The target was a SnoaL-like domain-containing protein from Nocardia: MIATDLVRQFYATQVHALDDGDFDGYAATFGPGSIFRIAGGPTLRGRDEIVGHSLLMRSERSLRGAIQRHYMFDYSIRAMPSGTCVRACVLTVESSPGRPAIPTGIISCEDLLTPADDGGIWVESRNAELLG

The starting design was a minibinder of 77 residues: MKFNKIFIYIFDENGDFKAMVSVDVDNIAELDDEDIEEVLEAVKEELEDLGYEVKGDPEKKIVESEKYGFLPLRYTL

Predicted complex (target, then binder):
């Protein structure tokens, strides 16, 4: 089982890369054959589809002058034969110039984390569901 | 990294997601508008063969496509 502090640091790194538009860094937090399933939306296969989806979503926010931040919390970490299973909540917050920051989404994520080739960890699979 | 893909998201007339199609290309930075229209026409024909009525021109989204080699496009059925 991966220690809780390592999981928290991993997700902080991933969320910062995503929020900062560092998509090389973001892609590296997923396994090369990883699967990201969005309930009611696409199933994204591999780093290329995951990054492509994120670029689209970021460009749509940019057209309206908005930025987004992700906050992950309430980690439930469980060891499995296939890796480390993590369930977490994600709050998305959007901000635009001259307006208060507004919560825009509550997301349930269930991740399988596995060892990466560089000695760290990465997401092998993610199931995400927008709640509400 | 560069992925050299065209992504096409397909929505129905209610705005509900239907499908995503990805097309590998050799070098996305070298595609011209005629190349992109050729890909879109092929996808449109395939959707029509499946029985969908394709009602309009695709929307090109503004993205940092040259850095990562993506071109996301959108069809609405």
């Amino acid at each position: 089982m991966i220690a809780t502090d390592l999981v928290r640091q991993f997700y902080a790194t991933q969320v910062h890369a995503l929020d900062d538009g560092d998509f090389d860094g973001y892609a590296a937090t997923f396994g090369p054959g990883s699967i990201f399933r969005i309930a009611g939306g696409p199933t994204l296969r591999g780093r290329d589809e995951i990054v492509g989806h994120s670029l689209l979503m970021r460009s749509e926010r940019s057209l309206r002058g908005a930025i987004q931040r992700h906050y992950m919390f309430d980690y439930s970490i469980r060891a499995m034969p296939s890796g480390t299973c993590v369930r977490a909540c994600v709050l998305t917050v959007e901000s635009s110039p001259g307006r208060p920051a507004i919560p825009t989404g509550i997301i349930s994520c269930e991740d399988l984390l596995t060892p990466a080739d560089d000695g760290g960890i990465w997401v092998e699979s993610r199931n995400a569901e927008l709640l509400g | 990294m560069k992925f050299n893909k065209i992504f096409i998201y397909i929505f129905d007339e209610n705005g509900d997601f239907k499908a995503m199609v990805s097309v590998d290309v050799d070098n996305i930075a070298e595609l011209d508008d005629e190349d992109i229209e050729e890909v879109l026409e092929a996808v449109k024909e395939e959707l029509e063969d499946l029985g969908y009525e394709v009602k309009g021109d695709p929307e090109k989204k503004i993205v940092e496509s040259e850095k990562y080699g993506f071109l996301p496009l959108r069809y609405t059925l």

The site on the target comprised a helical stretch from Arg47 to Leu63, a loop and strand from Gly40 to Leu44, and the helical residues Phe23, Asp24 and Ala27. All structures and binding effects described here were predicted by computation, not measured in a laboratory.

Each variant carried substitutions in the parent, the best binder design up to that point. The first parent, the starting design, could not be placed reliably on the target.

## Variant 1: positions 9, 61, 62 and 70

Tyrosine 9 was changed to lysine, lysine 61 to aspartate, and isoleucine 62 and phenylalanine 70 to asparagine. None had established contacts. Introducing these substitutions gave a decline in predicted binding. The variant also lacked a reliable placement, so contacts could not explain the result.

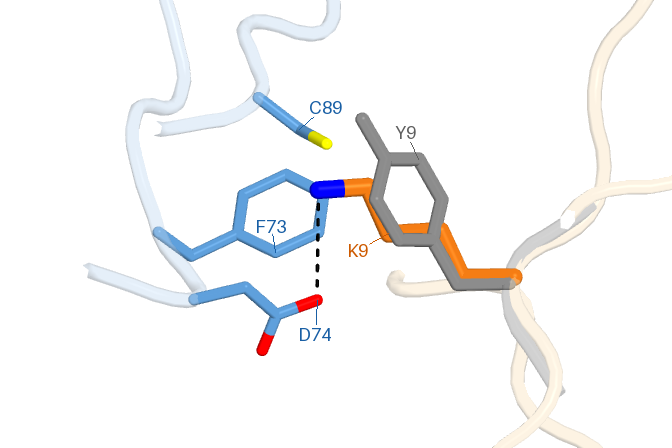
Tyrosine 9 to lysine, with the old binder overlaid on the new pose, the old side chain gray, the new one orange, and target Phe73, Asp74 and Cys89 blue. Dashes in these pictures mark polar contacts in a single prediction; the text goes by what most predictions agree on, which may be fewer bonds.

## Variant 2: positions 3, 24, 75 and 77

The substitutions were phenylalanine 3 to tyrosine, aspartate 24 to proline, tyrosine 75 to phenylalanine and leucine 77 to valine, again at positions without known contacts. In the model, this variant looked like a better binder, and it became the parent.

A defined complex now appeared, with binder Tyr3 against target Asp48 and Val51. The other three new residues made no lasting contact, although removing an aspartate may have eased repulsion from this acidic site. No single substitution could be credited.

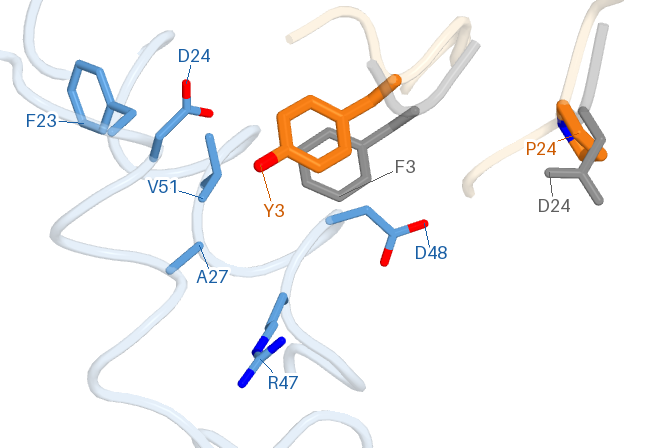
Phenylalanine 3 to tyrosine and aspartate 24 to proline, with target Phe23, Asp24, Asp48 and Val51.

## Variant 3: positions 7 and 63

Phenylalanine 7, which lay against target Glu49 and Gly52, and valine 63, which touched target Leu55, were both changed to tyrosine. In silico, affinity declined relative to the parent. The binder lost its defined position, perhaps because a hydroxyl at 7 or a much larger side chain at 63 did not fit.

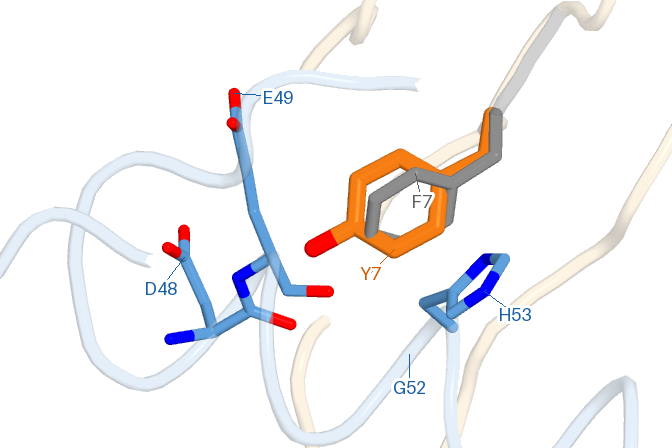
Phenylalanine 7 to tyrosine, overlaid on the parent's pose, with target Glu49 and Gly52.

## Variant 4: positions 63 and 70

Valine 63 was changed to histidine and phenylalanine 70 to lysine. Both had touched target Leu55, and the ring also covered target Asp48, Val51 and Gly52. With these substitutions made, binding was expected to be far poorer. No convincing complex emerged, plausibly because polar side chains suited the nonpolar surface of target Val51 and Leu55 badly.

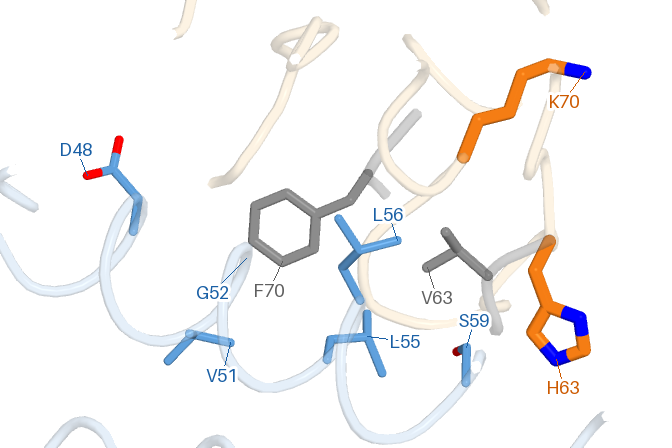
Phenylalanine 70 to lysine and valine 63 to histidine, overlaid on the parent's pose, with target Val51, Gly52 and Leu55.

## Variant 5: positions 9, 17, 63 and 64

Tyrosine 9, which hydrogen-bonded to target His53 and touched Leu56, was changed to serine, and phenylalanine 17, lying over target Gly40 to Pro42, to valine. Valine 63, on target Leu55, went to aspartate, and glutamate 64, which only grazed the target, to serine. This form performed far worse than the parent in the prediction. Its placement was uncertain, and the shorter side chains probably could not reach the surfaces the rings had covered.

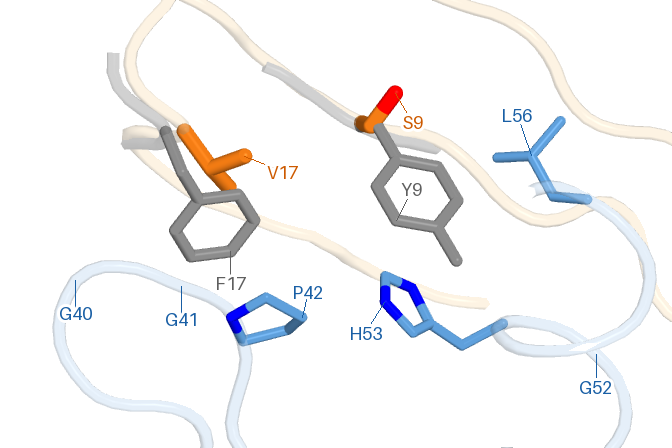
Phenylalanine 17 to valine and tyrosine 9 to serine, overlaid on the parent's pose, with target Pro42, His53 and Leu56.

## Variant 6: positions 7, 20, 61 and 63

Phenylalanine 7 was changed to lysine, methionine 20 to histidine, lysine 61 to asparagine and valine 63 to glutamate. On the target, the phenylalanine had touched Glu49 and Gly52, the methionine Pro42, Leu44 and Glu49, and the valine Leu55, while the lysine formed a salt bridge with Glu60. Introducing all four brought a steep decline in predicted binding. The complex was no longer well defined, likely through the loss of several nonpolar contacts at once.

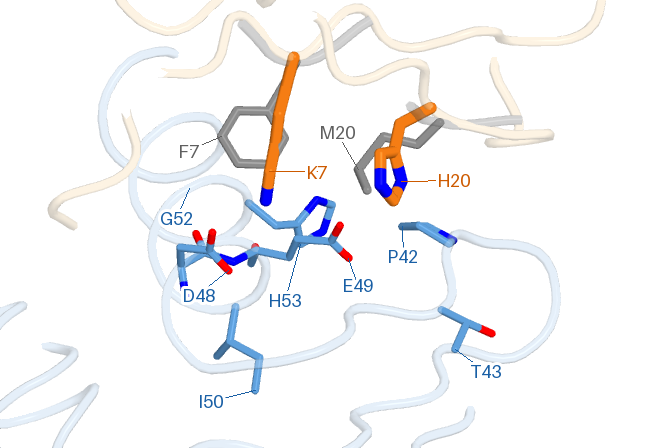
Methionine 20 to histidine and phenylalanine 7 to lysine, overlaid on the parent's pose, with target Pro42, Glu49 and Gly52.

## Variant 7: positions 3 and 68

Tyrosine 3, on target Asp48 and Val51, was changed to glutamate, and tyrosine 68 to methionine. The latter had rested on target Phe23 and Leu55 and hydrogen-bonded to the backbone of Gly21 and Phe23. The modelled variant looked like a far worse binder than the parent and found no settled position. Glutamate may have been repelled by target Asp48, and methionine had no hydroxyl for hydrogen bonding.

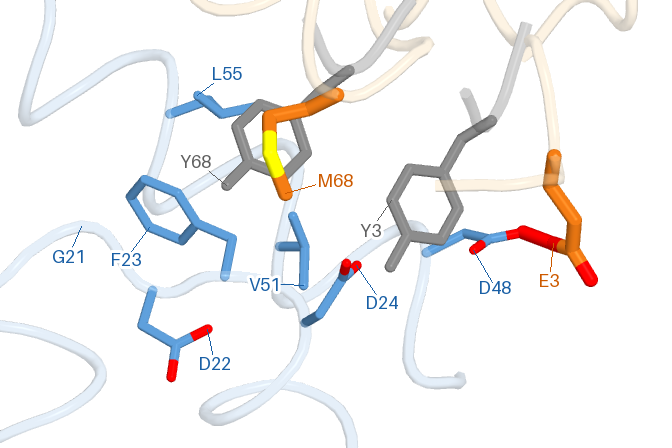
Tyrosine 68 to methionine and tyrosine 3 to glutamate, with target Gly21, Phe23, Asp48 and Leu55.

## Variant 8: positions 7 and 20

Phenylalanine 7 was changed to histidine and methionine 20 to threonine. Together they had covered target Pro42, Leu44, Glu49 and Gly52. In silico, affinity fell sharply relative to the parent, and no dependable contacts could be assigned. Both replacements were smaller and more polar, which suggested that this region needed nonpolar bulk.

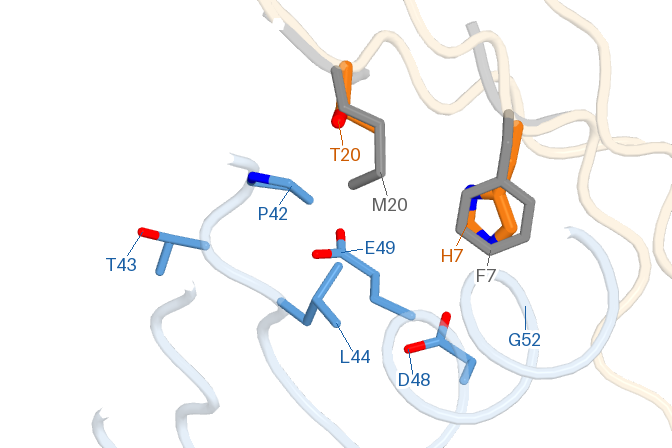
Phenylalanine 7 to histidine and methionine 20 to threonine, with target Pro42, Leu44, Glu49 and Gly52.

## Variant 9: positions 17, 20, 64 and 72

The substitutions were phenylalanine 17 to tyrosine, methionine 20 to valine, glutamate 64 to aspartate and proline 72 to alanine. The first two residues had shared target Pro42, the glutamate brushed target Leu55 and Ser59, and the proline touched target Leu56. With these made, binding was expected to be poorer. The binder's position became uncertain, possibly because shorter side chains at 20 and 72 left gaps.

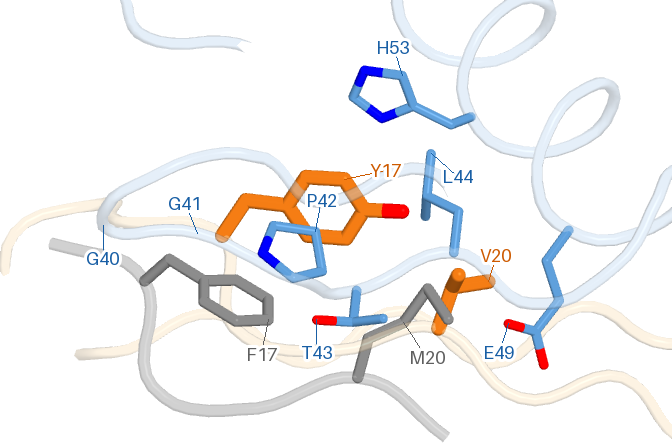
Phenylalanine 17 to tyrosine and methionine 20 to valine, with target Gly40, Gly41, Pro42 and Leu44.

## Variant 10: position 72

Proline 72, a strand residue touching target Leu56, was changed to phenylalanine. Against the target, this form was predicted to perform far better, and it became the parent.

The ring kept the Leu56 contact and reached target Gly52. Glycine has no side chain and leaves a hollow on a helix, which the ring probably helped to fill. Removing proline, which fits strands poorly, may also have steadied the binder. Elsewhere, binder Lys61 traded its contact with target Leu56 for a hydrogen bond to Ser59, binder Tyr68 reached target Val51, and binder Met20 lost touch with target Leu44 and Glu49.

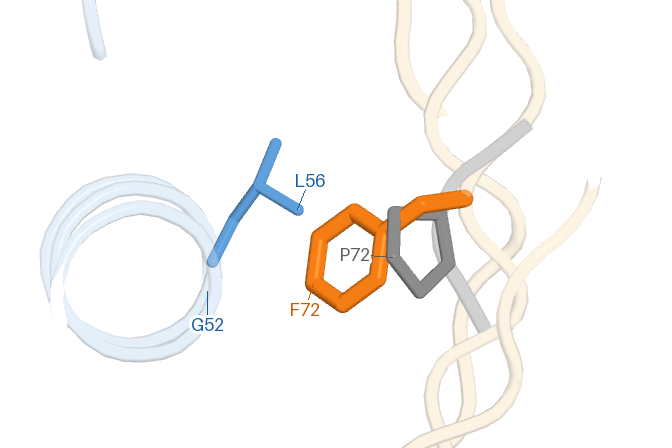
Proline 72 to phenylalanine, with target Gly52 and Leu56.

## Variant 11: positions 7, 17, 62 and 70

Phenylalanine 7 was changed to lysine, phenylalanine 17 to isoleucine, isoleucine 62 to glutamate and phenylalanine 70 to glycine. The rings at 7 and 70 had met target Gly52, the ring at 17 covered target Gly40 to Pro42, and residue 62 had no regular partner. Introducing these gave a large drop in predicted binding. No clear complex remained, as might follow from removing three interface rings.

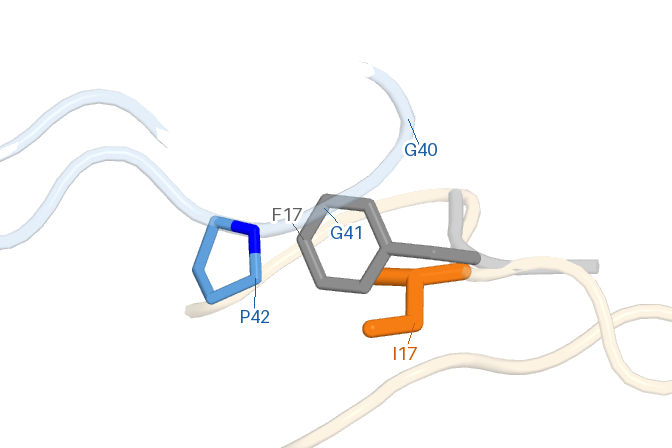
Phenylalanine 17 to isoleucine, overlaid on the parent's pose, with target Gly40, Gly41 and Pro42.

## Variant 12: positions 3 and 9

Tyrosine 3, on target Asp48, was changed to leucine. Tyrosine 9, which lay against target His53 and Leu56 and hydrogen-bonded to the histidine, went to glutamate. In the model, the variant looked like a much worse binder than the parent.

Binder Leu3 still touched target Asp48, but binder Glu9 lost target His53 and only grazed Leu56. That pointed to position 9 as the likelier cause, although it was not tested alone.

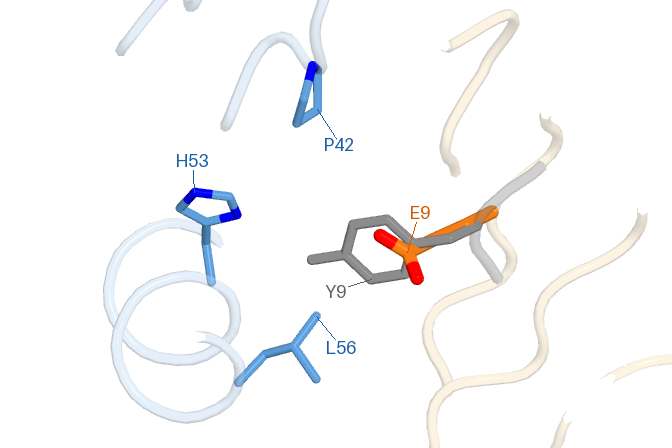
Tyrosine 9 to glutamate, with target Pro42, His53 and Leu56.

## Variant 13: positions 7 and 20

Phenylalanine 7, on target Glu49 and Gly52, was changed to lysine, and methionine 20, on target Pro42, to phenylalanine. In silico, affinity declined greatly, and the binder could not be placed with confidence. Any attraction between lysine and target Glu49 apparently failed to offset the lost ring, the added bulk at 20, or both.

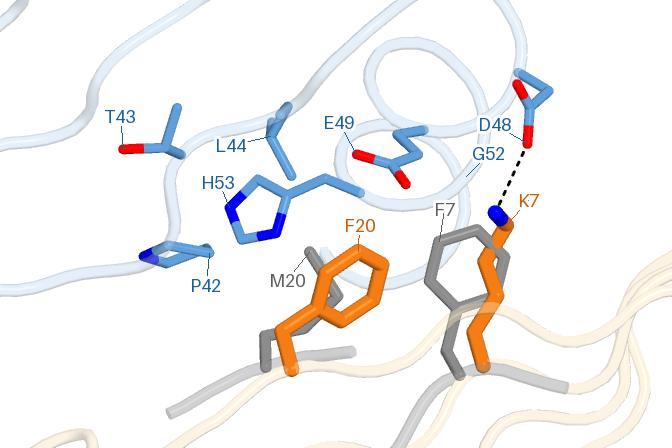
Phenylalanine 7 to lysine and methionine 20 to phenylalanine, with target Pro42, Glu49 and Gly52.

## Variant 14: positions 17 and 72

Phenylalanine 17, over target Gly40 to Pro42, was changed to tyrosine, and phenylalanine 72, on target Gly52 and Leu56, to methionine. With both made, binding was expected to be much poorer.

The tyrosine kept target Gly41 and Pro42 but not Gly40, and the methionine reached only target Leu56, as proline had. This fitted the idea that a ring at 72 mattered for covering target Gly52, though the tyrosine may have contributed.

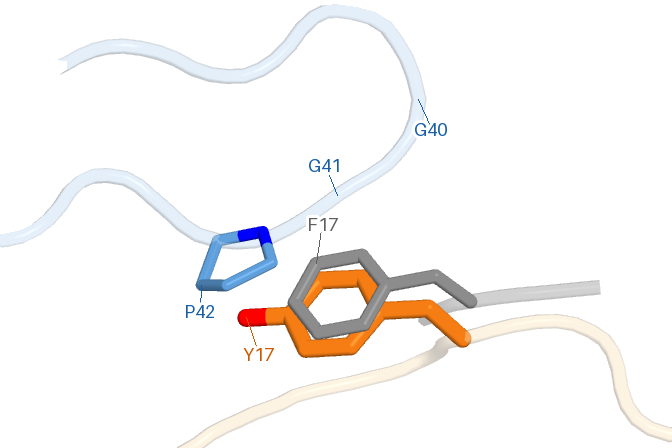
Phenylalanine 17 to tyrosine, with target Gly40, Gly41 and Pro42.

## Variant 15: positions 17 and 70

Phenylalanine 17, over target Gly40 to Pro42, was changed to leucine, and phenylalanine 70, on target Val51, Gly52 and Leu55, to histidine. This form performed far worse than the parent in the prediction and had no reliable placement. Branched leucine may have matched the flat glycine stretch poorly, and histidine may have been too polar for its patch.

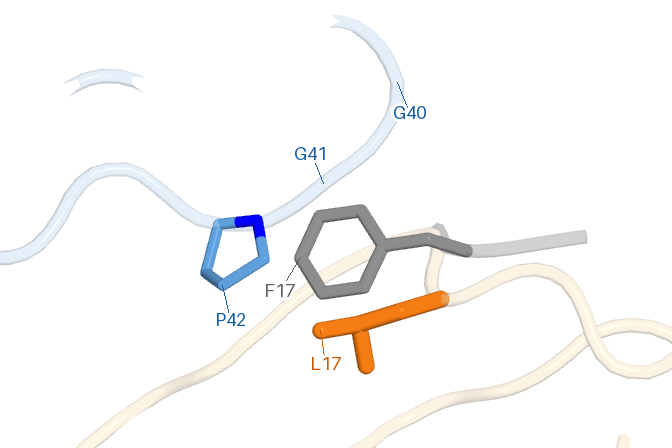
Phenylalanine 17 to leucine, overlaid on the parent's pose, with target Gly40, Gly41 and Pro42.

## Variant 16: positions 67, 68, 70 and 72

Lysine 67 was changed to alanine, tyrosine 68 to histidine, phenylalanine 70 to tyrosine and phenylalanine 72 to asparagine. The lysine had formed a salt bridge with target Asp24, and the rings covered target Phe23, Val51, Gly52, Leu55 and Leu56. Introducing the set caused a large decline in computed binding. The complex became ill defined, probably because a charge pair was removed while the aromatic cluster turned more polar.

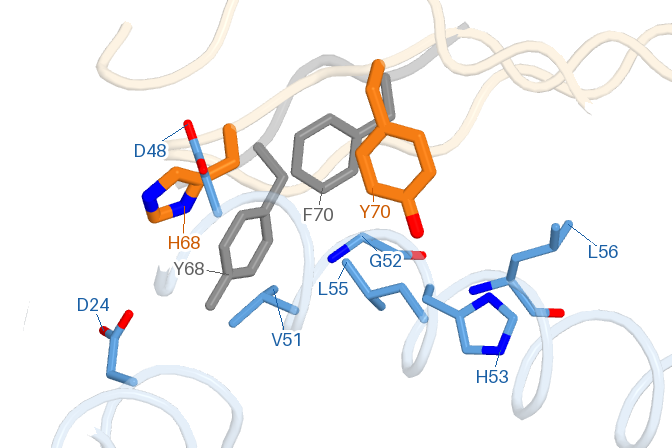
Tyrosine 68 to histidine and phenylalanine 70 to tyrosine, overlaid on the parent's pose, with target Asp24, Val51, Gly52 and Leu55.

## Variant 17: positions 17 and 20

Phenylalanine 17 was changed to tyrosine and methionine 20 to valine, both at contacts with target Pro42. The modelled variant looked like a far worse binder than the parent, with no trustworthy arrangement on the target. The same pair had appeared in variant 9 and here sufficed for a predicted loss, perhaps by loosening the packing around that proline.

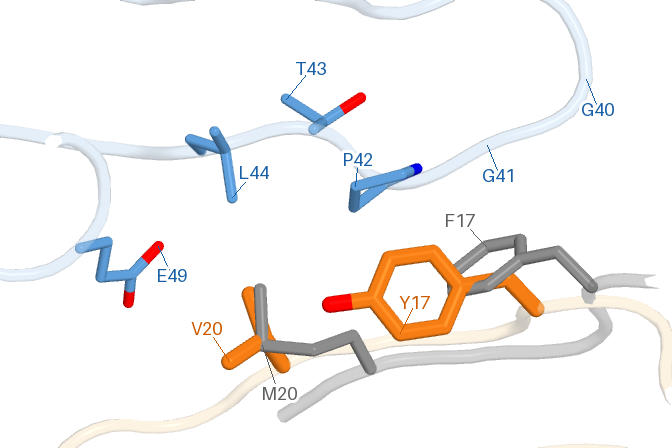
Phenylalanine 17 to tyrosine and methionine 20 to valine, with target Gly41, Pro42, Leu44 and Glu49.

## Variant 18: positions 61 and 72

Lysine 61, hydrogen-bonded to target Ser59, was changed to leucine, and phenylalanine 72, on target Gly52 and Leu56, to tyrosine. In silico, affinity improved, and this variant became the parent.

The leucine settled against target Leu56. The tyrosine preserved the ring's contacts and added a hydrogen bond to the backbone of target Gly52. Either the nonpolar packing or the new bond could have explained the gain.

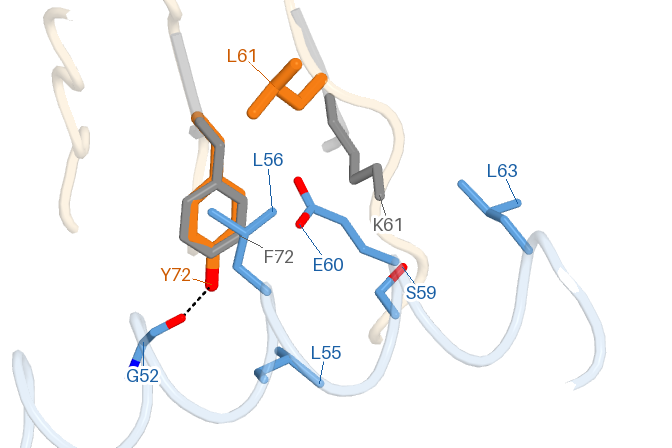
Phenylalanine 72 to tyrosine and lysine 61 to leucine, with target Gly52, Leu56 and Ser59.

## Variant 19: positions 7, 9, 63 and 70

Phenylalanine 7 and tyrosine 9 were changed to lysine, valine 63 to threonine and phenylalanine 70 to asparagine. These residues had lined the target helix from Glu49 to Ser59. Against the target, this form was predicted to perform far worse than the parent. It had no definite position, suggesting that positive charge could not replace close packing even near acidic residues.

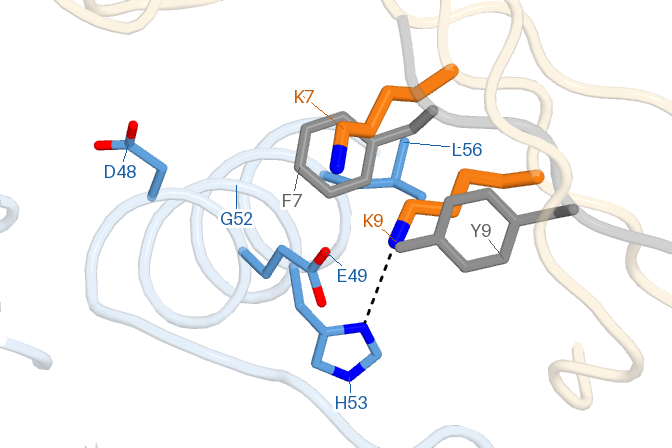
Tyrosine 9 to lysine and phenylalanine 7 to lysine, with target Glu49, Gly52, His53 and Leu56.

## The resulting design

The best design was variant 18, predicted to bind far better than the start. It carried the four substitutions of variant 2, together with lysine 61 to leucine and proline 72 to tyrosine by way of phenylalanine.

Its sequence was: MKYNKIFIYIFDENGDFKAMVSVPVDNIAELDDEDIEEVLEAVKEELEDLGYEVKGDPEKLIVESEKYGFLYLRFTV

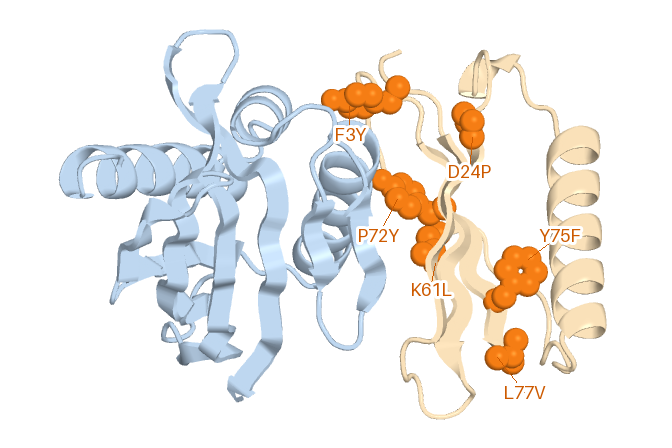
The whole final complex, with the target pale blue, the binder pale orange and side chains that differed from the start as orange spheres.

The predictions favored aromatic rings gathered around target Gly52: phenylalanine at binder positions 7 and 70, and phenylalanine or tyrosine at 72, the only position tested alone. They also favored binder Tyr9 hydrogen-bonded to target His53, with nonpolar binder Leu61 and Val63 against target Leu56 and Leu55, respectively.

On one flank, the favored design covered target Gly41 and Pro42 with binder Phe17 and Met20. On the other, binder Tyr3 met target Asp48 and Val51, while binder Tyr68 lay on target Phe23 and hydrogen-bonded to Asp24. Binder Lys2 and Lys67 paired with target Asp24, binder Lys5 with target Asp48, and binder Ser22 with target Glu49, though the separate value of these polar contacts was not established.

The predictions disfavored variants that replaced interface rings with small, charged or more polar non-aromatic side chains or with histidine, put polar residues at 63, or disturbed the pair at 17 and 20. Since those substitutions came in groups, the overall pattern was firmer than any rule for one position: aromatic and nonpolar side chains over the target helix, with complementary charges at its edges.